Q: Which residue stands out at this site?

A: A tyrosine on the target, an HTH luxR-type domain-containing protein from Pseudomonadota. The starting minibinder surrounds it with both hydrophobic and polar side chains. All structures and binding effects here come from a model's assessment of the interface, not from measurement.

Q: Here is the target: MRMHSMATQFMRLVEAAANAGDLTAAMAAVTDQLGFQYFALTHHVDIVAASGTAIRLHNYPAHWADYYDRNALGVSDPVHRASHMTSVGFPWSRMSEMIPMTREDHRVLALGRNQGIGDGFTVPAHVPGEARGSCSFANEAGRPMPYEMLPLAQLAGMFAFEGARRLWAMRAGLQTPPRPILTDRQRDCVLWVARGKSDWEISHILGIGEETVARHIKQACERYGVSKRTYLVILTLFDGTLTFSDIFRRRYHPFPE

And the starting binder: GDDDTIELLEKLIKILTKFAKSSDKSKKQARSIAKVLKSLSKEAKKDDSEIFISLVINMIMDILIILVYESIENGDKFDDTIEEILDIFIKLLD

Predicted starting complex, target first:
């Protein structure tokens, strides 16, 4: 099967999926076609505490998945930490080149290997305003890594996670509210709050009244459903309204040192 | 400096450990992150400070989000804790 035809067919199956069962069937099929035994679509959170609001779909051995989820291993998993450092898929054999590894990381990987999850390939999936996530494909230890199929695995992982996002958003009573939208003036004020400026300082930077600054920030808090400026800063960073580069010291200081 | 970063991490680990004792919903996630930070601070010797800081920043952001949502659900119970962690976060970005 040509890689283009296989990718197109998988995309159609994902778009047509009406529920988690349909997506599981599509994932099992593409995982086998890619040369892997297992897949996992997951947000990198405590799945048990999330009570169904986080993406979690896999065909991993049940004993391992139950242990993994009960111990919140998805929070600390070295594969997940490595996936936070790159925008492209990576084989797990490269993790030690991407992040520092701990003794506990090696222990957890060894436990997984003993349960049939030996080697794999992980595709990062990060959407502003959501928990970080990924799509992983895995094999027992000793099975050859299907290196020729990894470009297709990259594409499959991207479309699979987007399909999961759609299906999770459709579930009754579990929808996340849309990202709040700030006016340009509100965003400007929140940016300077994040940079550590007082309302007085912001008023002088923006050329508006101090009470006007306070009002913009209050309105931004109302739109985000928070009562504290610190919560507002955190949530605006989380959903991408502000970025780390907006706040970096070099850009934060109007007078270079 | 590496000394300033280690001091900030030790403070963060103490704050997370205390939060985990008080948390209803986020206990395991906070403990897991604190444990990783503690292990990484012991392993962070070479001049991999850029990668190390990036990992810490990611983990702090994860913790700040769970803290904010749990705090909102509990009458802003953890607002002082969130402010302390955000201060550490900004200092590490500096």

What do the binder mutations I51V/E83D do?

A: Predicted affinity is about the same, so neither is kept. Val51, like isoleucine, only grazes the target around Pro100. Asp83 hydrogen-bonds to the target's Thr230, which glutamate rested against.

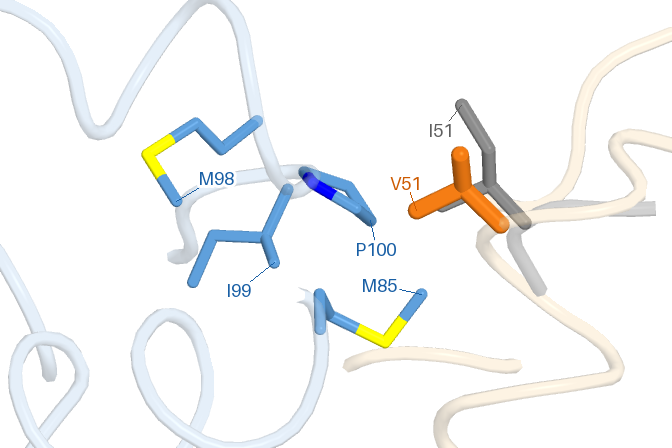
I51V near target Met85, Met98, Ile99 and Pro100, with the old side chain gray, the new orange and the target's residues blue. These views use one predicted model apiece and draw its polar contacts as dashes; the description keeps to bonds found in a majority of the models.

Q: What about D76Y/I82V?

A: Predicted affinity is far lower. Originally, Asp76 hydrogen-bonds to target Ser227 and touches Lys228, and both it and Ile82 lean on that prominent target tyrosine, Tyr231. The variant cannot be placed reliably, so its contacts are unknown.

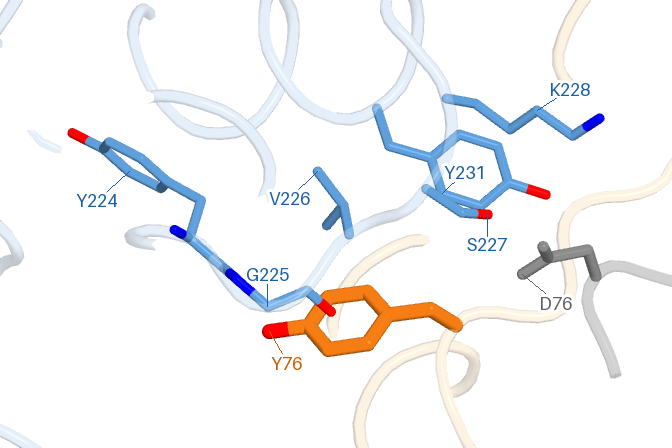
D76Y laid onto the earlier pose, near target Ser227, Lys228 and Tyr231.

Q: And L40K/D76P?

A: This also gives much lower predicted affinity. Pro76 loses the hydrogen bond to target Ser227. Lys40 trades leucine's contact with target Pro100 for a salt bridge to Asp105, but sits near the positive Arg81. Either mutation could be responsible.

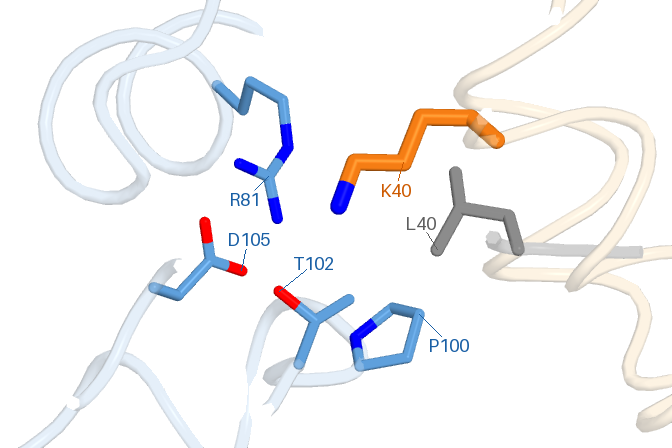
L40K among target Arg81, Pro100, Thr102 and Asp105.

Q: How does Q29P/I65V fare?

A: Its predicted affinity is lower, leaving the start as the best design so far. Pro29 gives up contact with target Val75 and may strain the binder's second helix. Val65 still reaches target Phe238, but no longer Ile234.

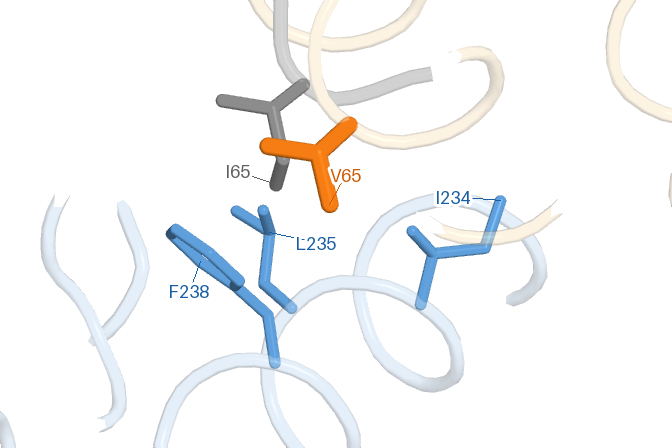
I65V beside target Ile234, Leu235 and Phe238.

Q: What happens with L55Q/D94E?

A: Predicted affinity is higher, and both mutations carry forward. Leu55 lay against the target's Met85, Ile99 and Pro100; Gln55 keeps Pro100 and hydrogen-bonds to Arg81. An amide plausibly suits this border between greasy and charged surface. The binder's Glu10 also gains a salt bridge to target Arg103. Position 94 makes no lasting contact either way, though its effect is not isolated.

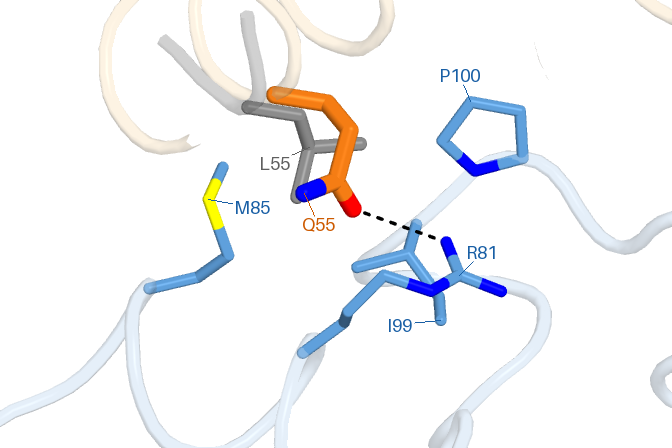
L55Q with target Arg81, Met85, Ile99 and Pro100.

Q: What does Y69W/D76Y do on that background?

A: It leaves predicted affinity far lower, with no dependable pose. Tyr69 had rested on target Leu235, and Asp76 had bonded to target Ser227. A bulky ring may fit poorly at 76, but D76Y never appears alone.

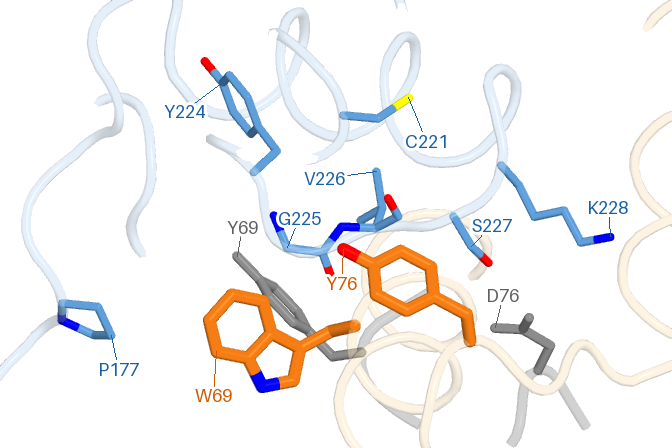
Y69W/D76Y laid onto the earlier pose, near target Val226, Ser227 and Lys228.

Q: And F52L/I72V?

A: Predicted affinity hardly moves, and the pair is dropped. Leu52 merely brushes target Pro100, where phenylalanine sat firmly. Val72 loses target Val226 but holds Tyr231, so this trimming seems tolerated.

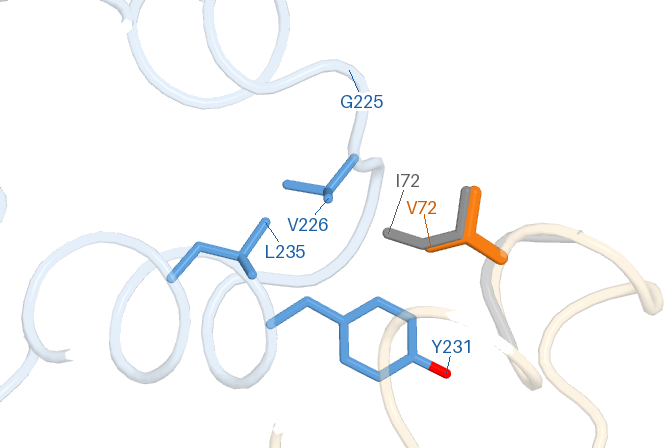
I72V near target Val226, Tyr231 and Leu235.

Q: What comes of I51V/N58D?

A: There is no real change in predicted affinity, so neither stays. Val51 preserves contact with target Ile99 and Pro100. Where asparagine made only glancing contact, Asp58 hydrogen-bonds to target His84 and pairs with Arg132. Losing the salt bridge from binder Glu10 to target Arg103 may offset that.

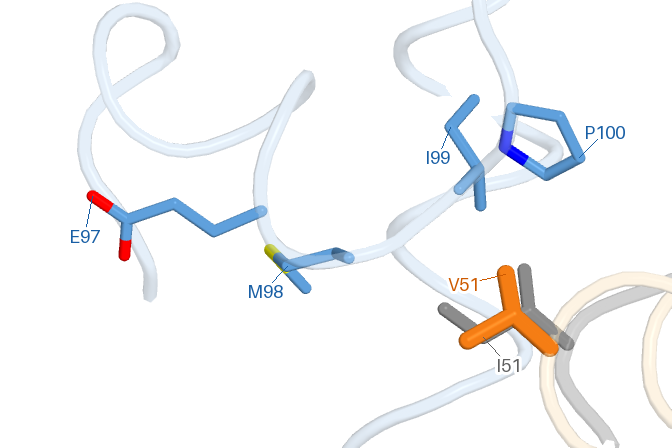
I51V beside target Glu97, Met98, Ile99 and Pro100.

Q: How about M61F/I65V?

A: Higher predicted affinity makes this the best design so far. Met61 touched target Phe244, whereas Phe61 spans Leu237, Phe238 and Phe244. Val65 retains isoleucine's contact with target Phe238. The ring probably fills this hydrophobic, aromatic patch better, although the two mutations cannot be credited separately.

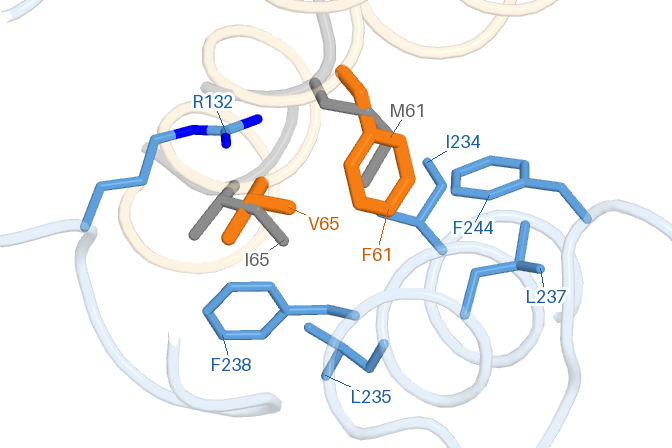
M61F/I65V with target Ile234, Leu237, Phe238 and Phe244.

Q: What does Q29K/S39E do?

A: Predicted affinity comes out far lower. Neither position had a steady partner; now Lys29 touches target Val75, and Glu39 meets target Thr102 and the Arg103 backbone. Meanwhile the binder's Ile6 and Leu9 lose their hold around target Pro100 and Thr102, which may outweigh those additions.

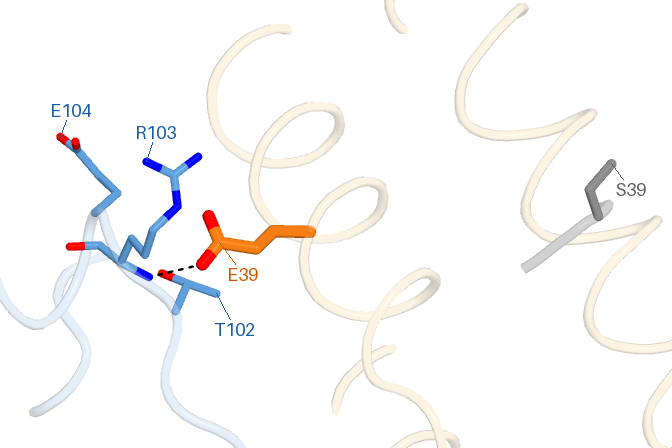
S39E near target Thr102, Arg103 and Glu104, with the old binder laid onto the new pose.

Q: And Q29K/I66S?

A: Here predicted affinity is lower. Position 66 has no stable target contact before or after. Lys29 again reaches target Val75, and the same contacts of binder Ile6 and Leu9 vanish, suggesting that the second helix engages at the first helix's expense.

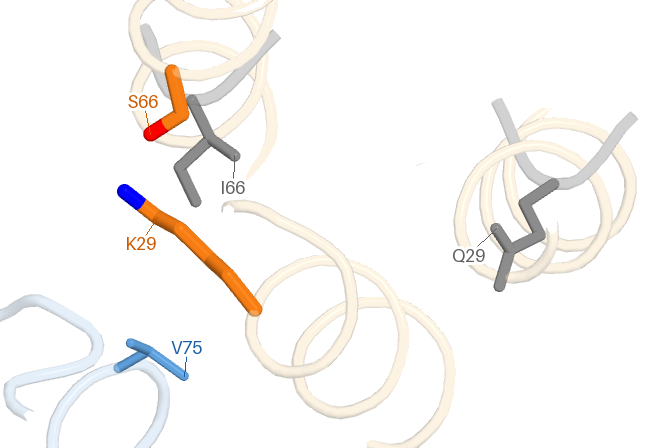
Q29K/I66S with target Val75, the old binder laid onto the new pose.

Q: What about F52Y/L64F?

A: The result is much lower predicted affinity. Tyr52 and Phe64 keep their predecessors' target partners, Pro100 and Ile234, but the binder shifts, again gaining second-helix contacts and losing those of its Ile6 and Leu9. Added bulk may force the move.

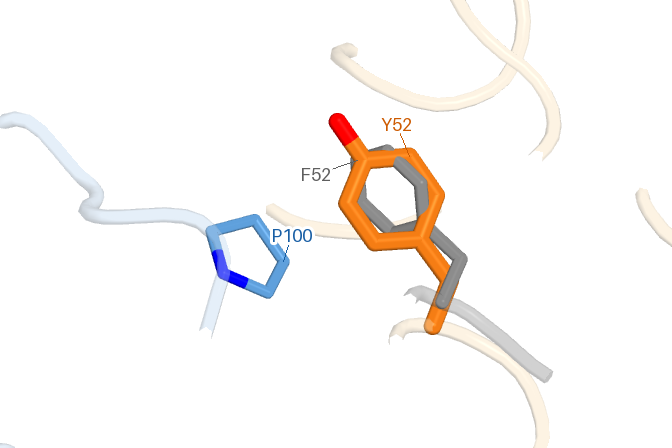
F52Y beside target Pro100.

Q: How does L40Y/I72M compare?

A: Predicted affinity is essentially level, and neither is adopted. Position 40 lacks a consistent contact with either side chain. Met72 adds target Leu235 to isoleucine's partners, Val226 and Tyr231, without evident benefit.

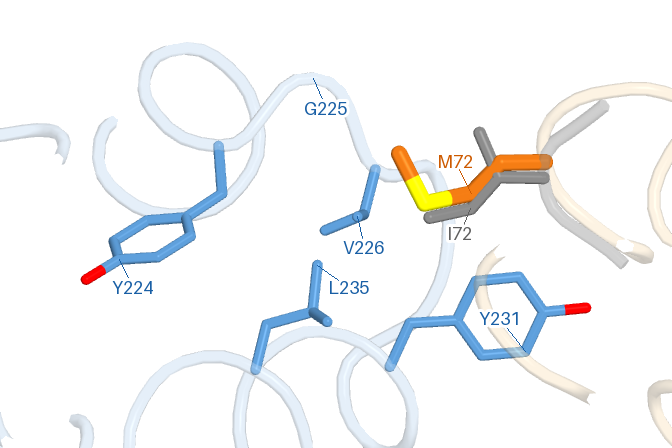
I72M among target Val226, Tyr231 and Leu235.

Q: And Y69F/L86Y?

A: With predicted affinity about equal, the best design so far stands. Phe69 keeps target Leu235 and Phe238, so the hydroxyl looks dispensable. Leu86 skimmed target Thr230; Tyr86 lies against Thr230, Val233 and Ile234 and hydrogen-bonds to the target's Ala194 backbone. The contacts do not explain why this brings no gain.

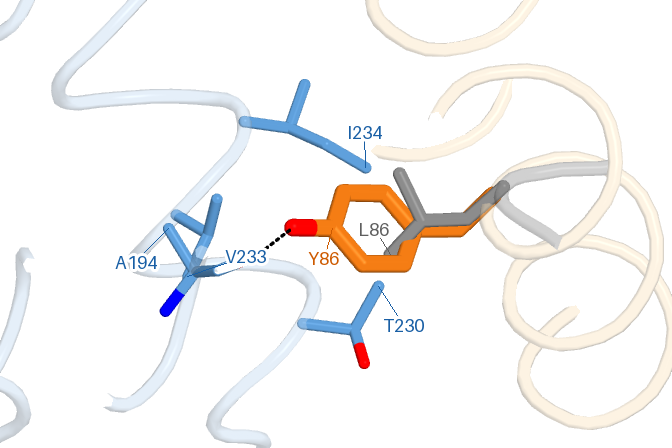
L86Y with target Ala194, Thr230, Val233 and Ile234.

Q: What happens with Q55L/V68F?

A: Predicted affinity is far lower, and no trustworthy pose emerges. Leucine cannot make Gln55's hydrogen bond to target Arg81, and Val68 had nestled among target Tyr231, Ile234 and Leu235. Since the starting binder docks with Leu55, crowding by Phe68 is the likelier cause.

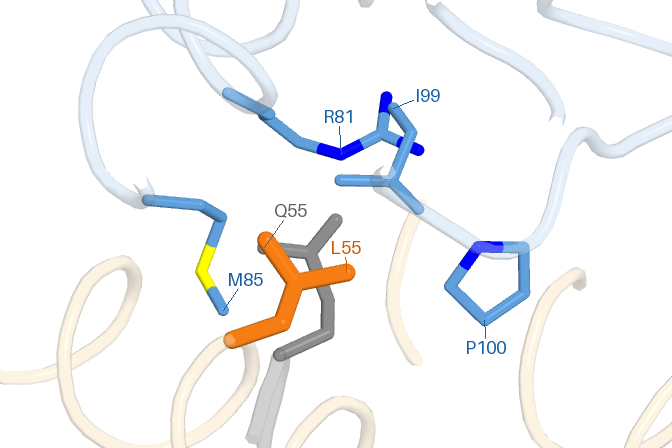
Q55L near target Arg81, Met85, Ile99 and Pro100.

Q: And Q55V/D79E?

A: Predicted affinity is roughly unchanged, so the pair is not kept. Glu79 preserves aspartate's salt bridge to target Lys228 and its contact with Tyr231. Val55 rests on target Met85 and gives up the Arg81 hydrogen bond, which therefore seems replaceable.

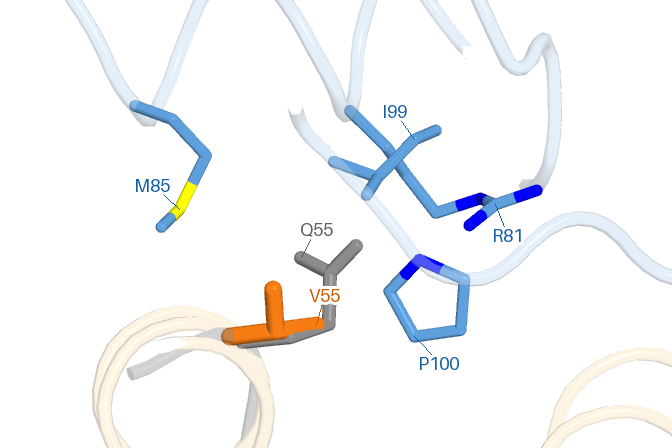
Q55V near target Arg81, Met85, Ile99 and Pro100.

Q: Which design is best overall?

A: The one carrying L55Q/M61F/I65V/D94E, with a confidently modelled interface and far higher predicted affinity than the start. Its sequence is: GDDDTIELLEKLIKILTKFAKSSDKSKKQARSIAKVLKSLSKEAKKDDSEIFISQVINMIFDILVILVYESIENGDKFDDTIEEILDIFIKLLE

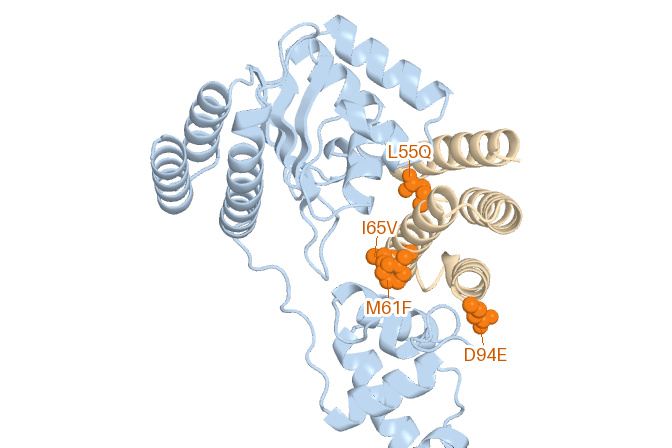
The final complex, with the target pale blue, the binder pale orange and side chains that differ from the start as orange spheres.

Q: So what does this target want from a binder?

A: The predictions favor a hydrophobic face on the binder's third helix: an aromatic ring at 61 against target Leu237, Phe238 and Phe244, and aliphatic side chains at 64, 65, 68 and 72 along the target helix from Tyr231 to Phe238. Beside it, they favor aspartate at 76 for target Ser227 and an acid at 79 for target Lys228, both also touching Tyr231. Across the site, binder Gln55 meets target Arg81, though valine appears workable, while binder Ile6 and Leu9 cover the target loop around Pro100 and Thr102.

They disfavor variants that replace binder Asp76, put phenylalanine at 64 or 68, or exchange first-helix contacts for second-helix ones. Because the mutations come in pairs, these assignments remain inferences, and extra contacts alone do not ensure higher predicted affinity.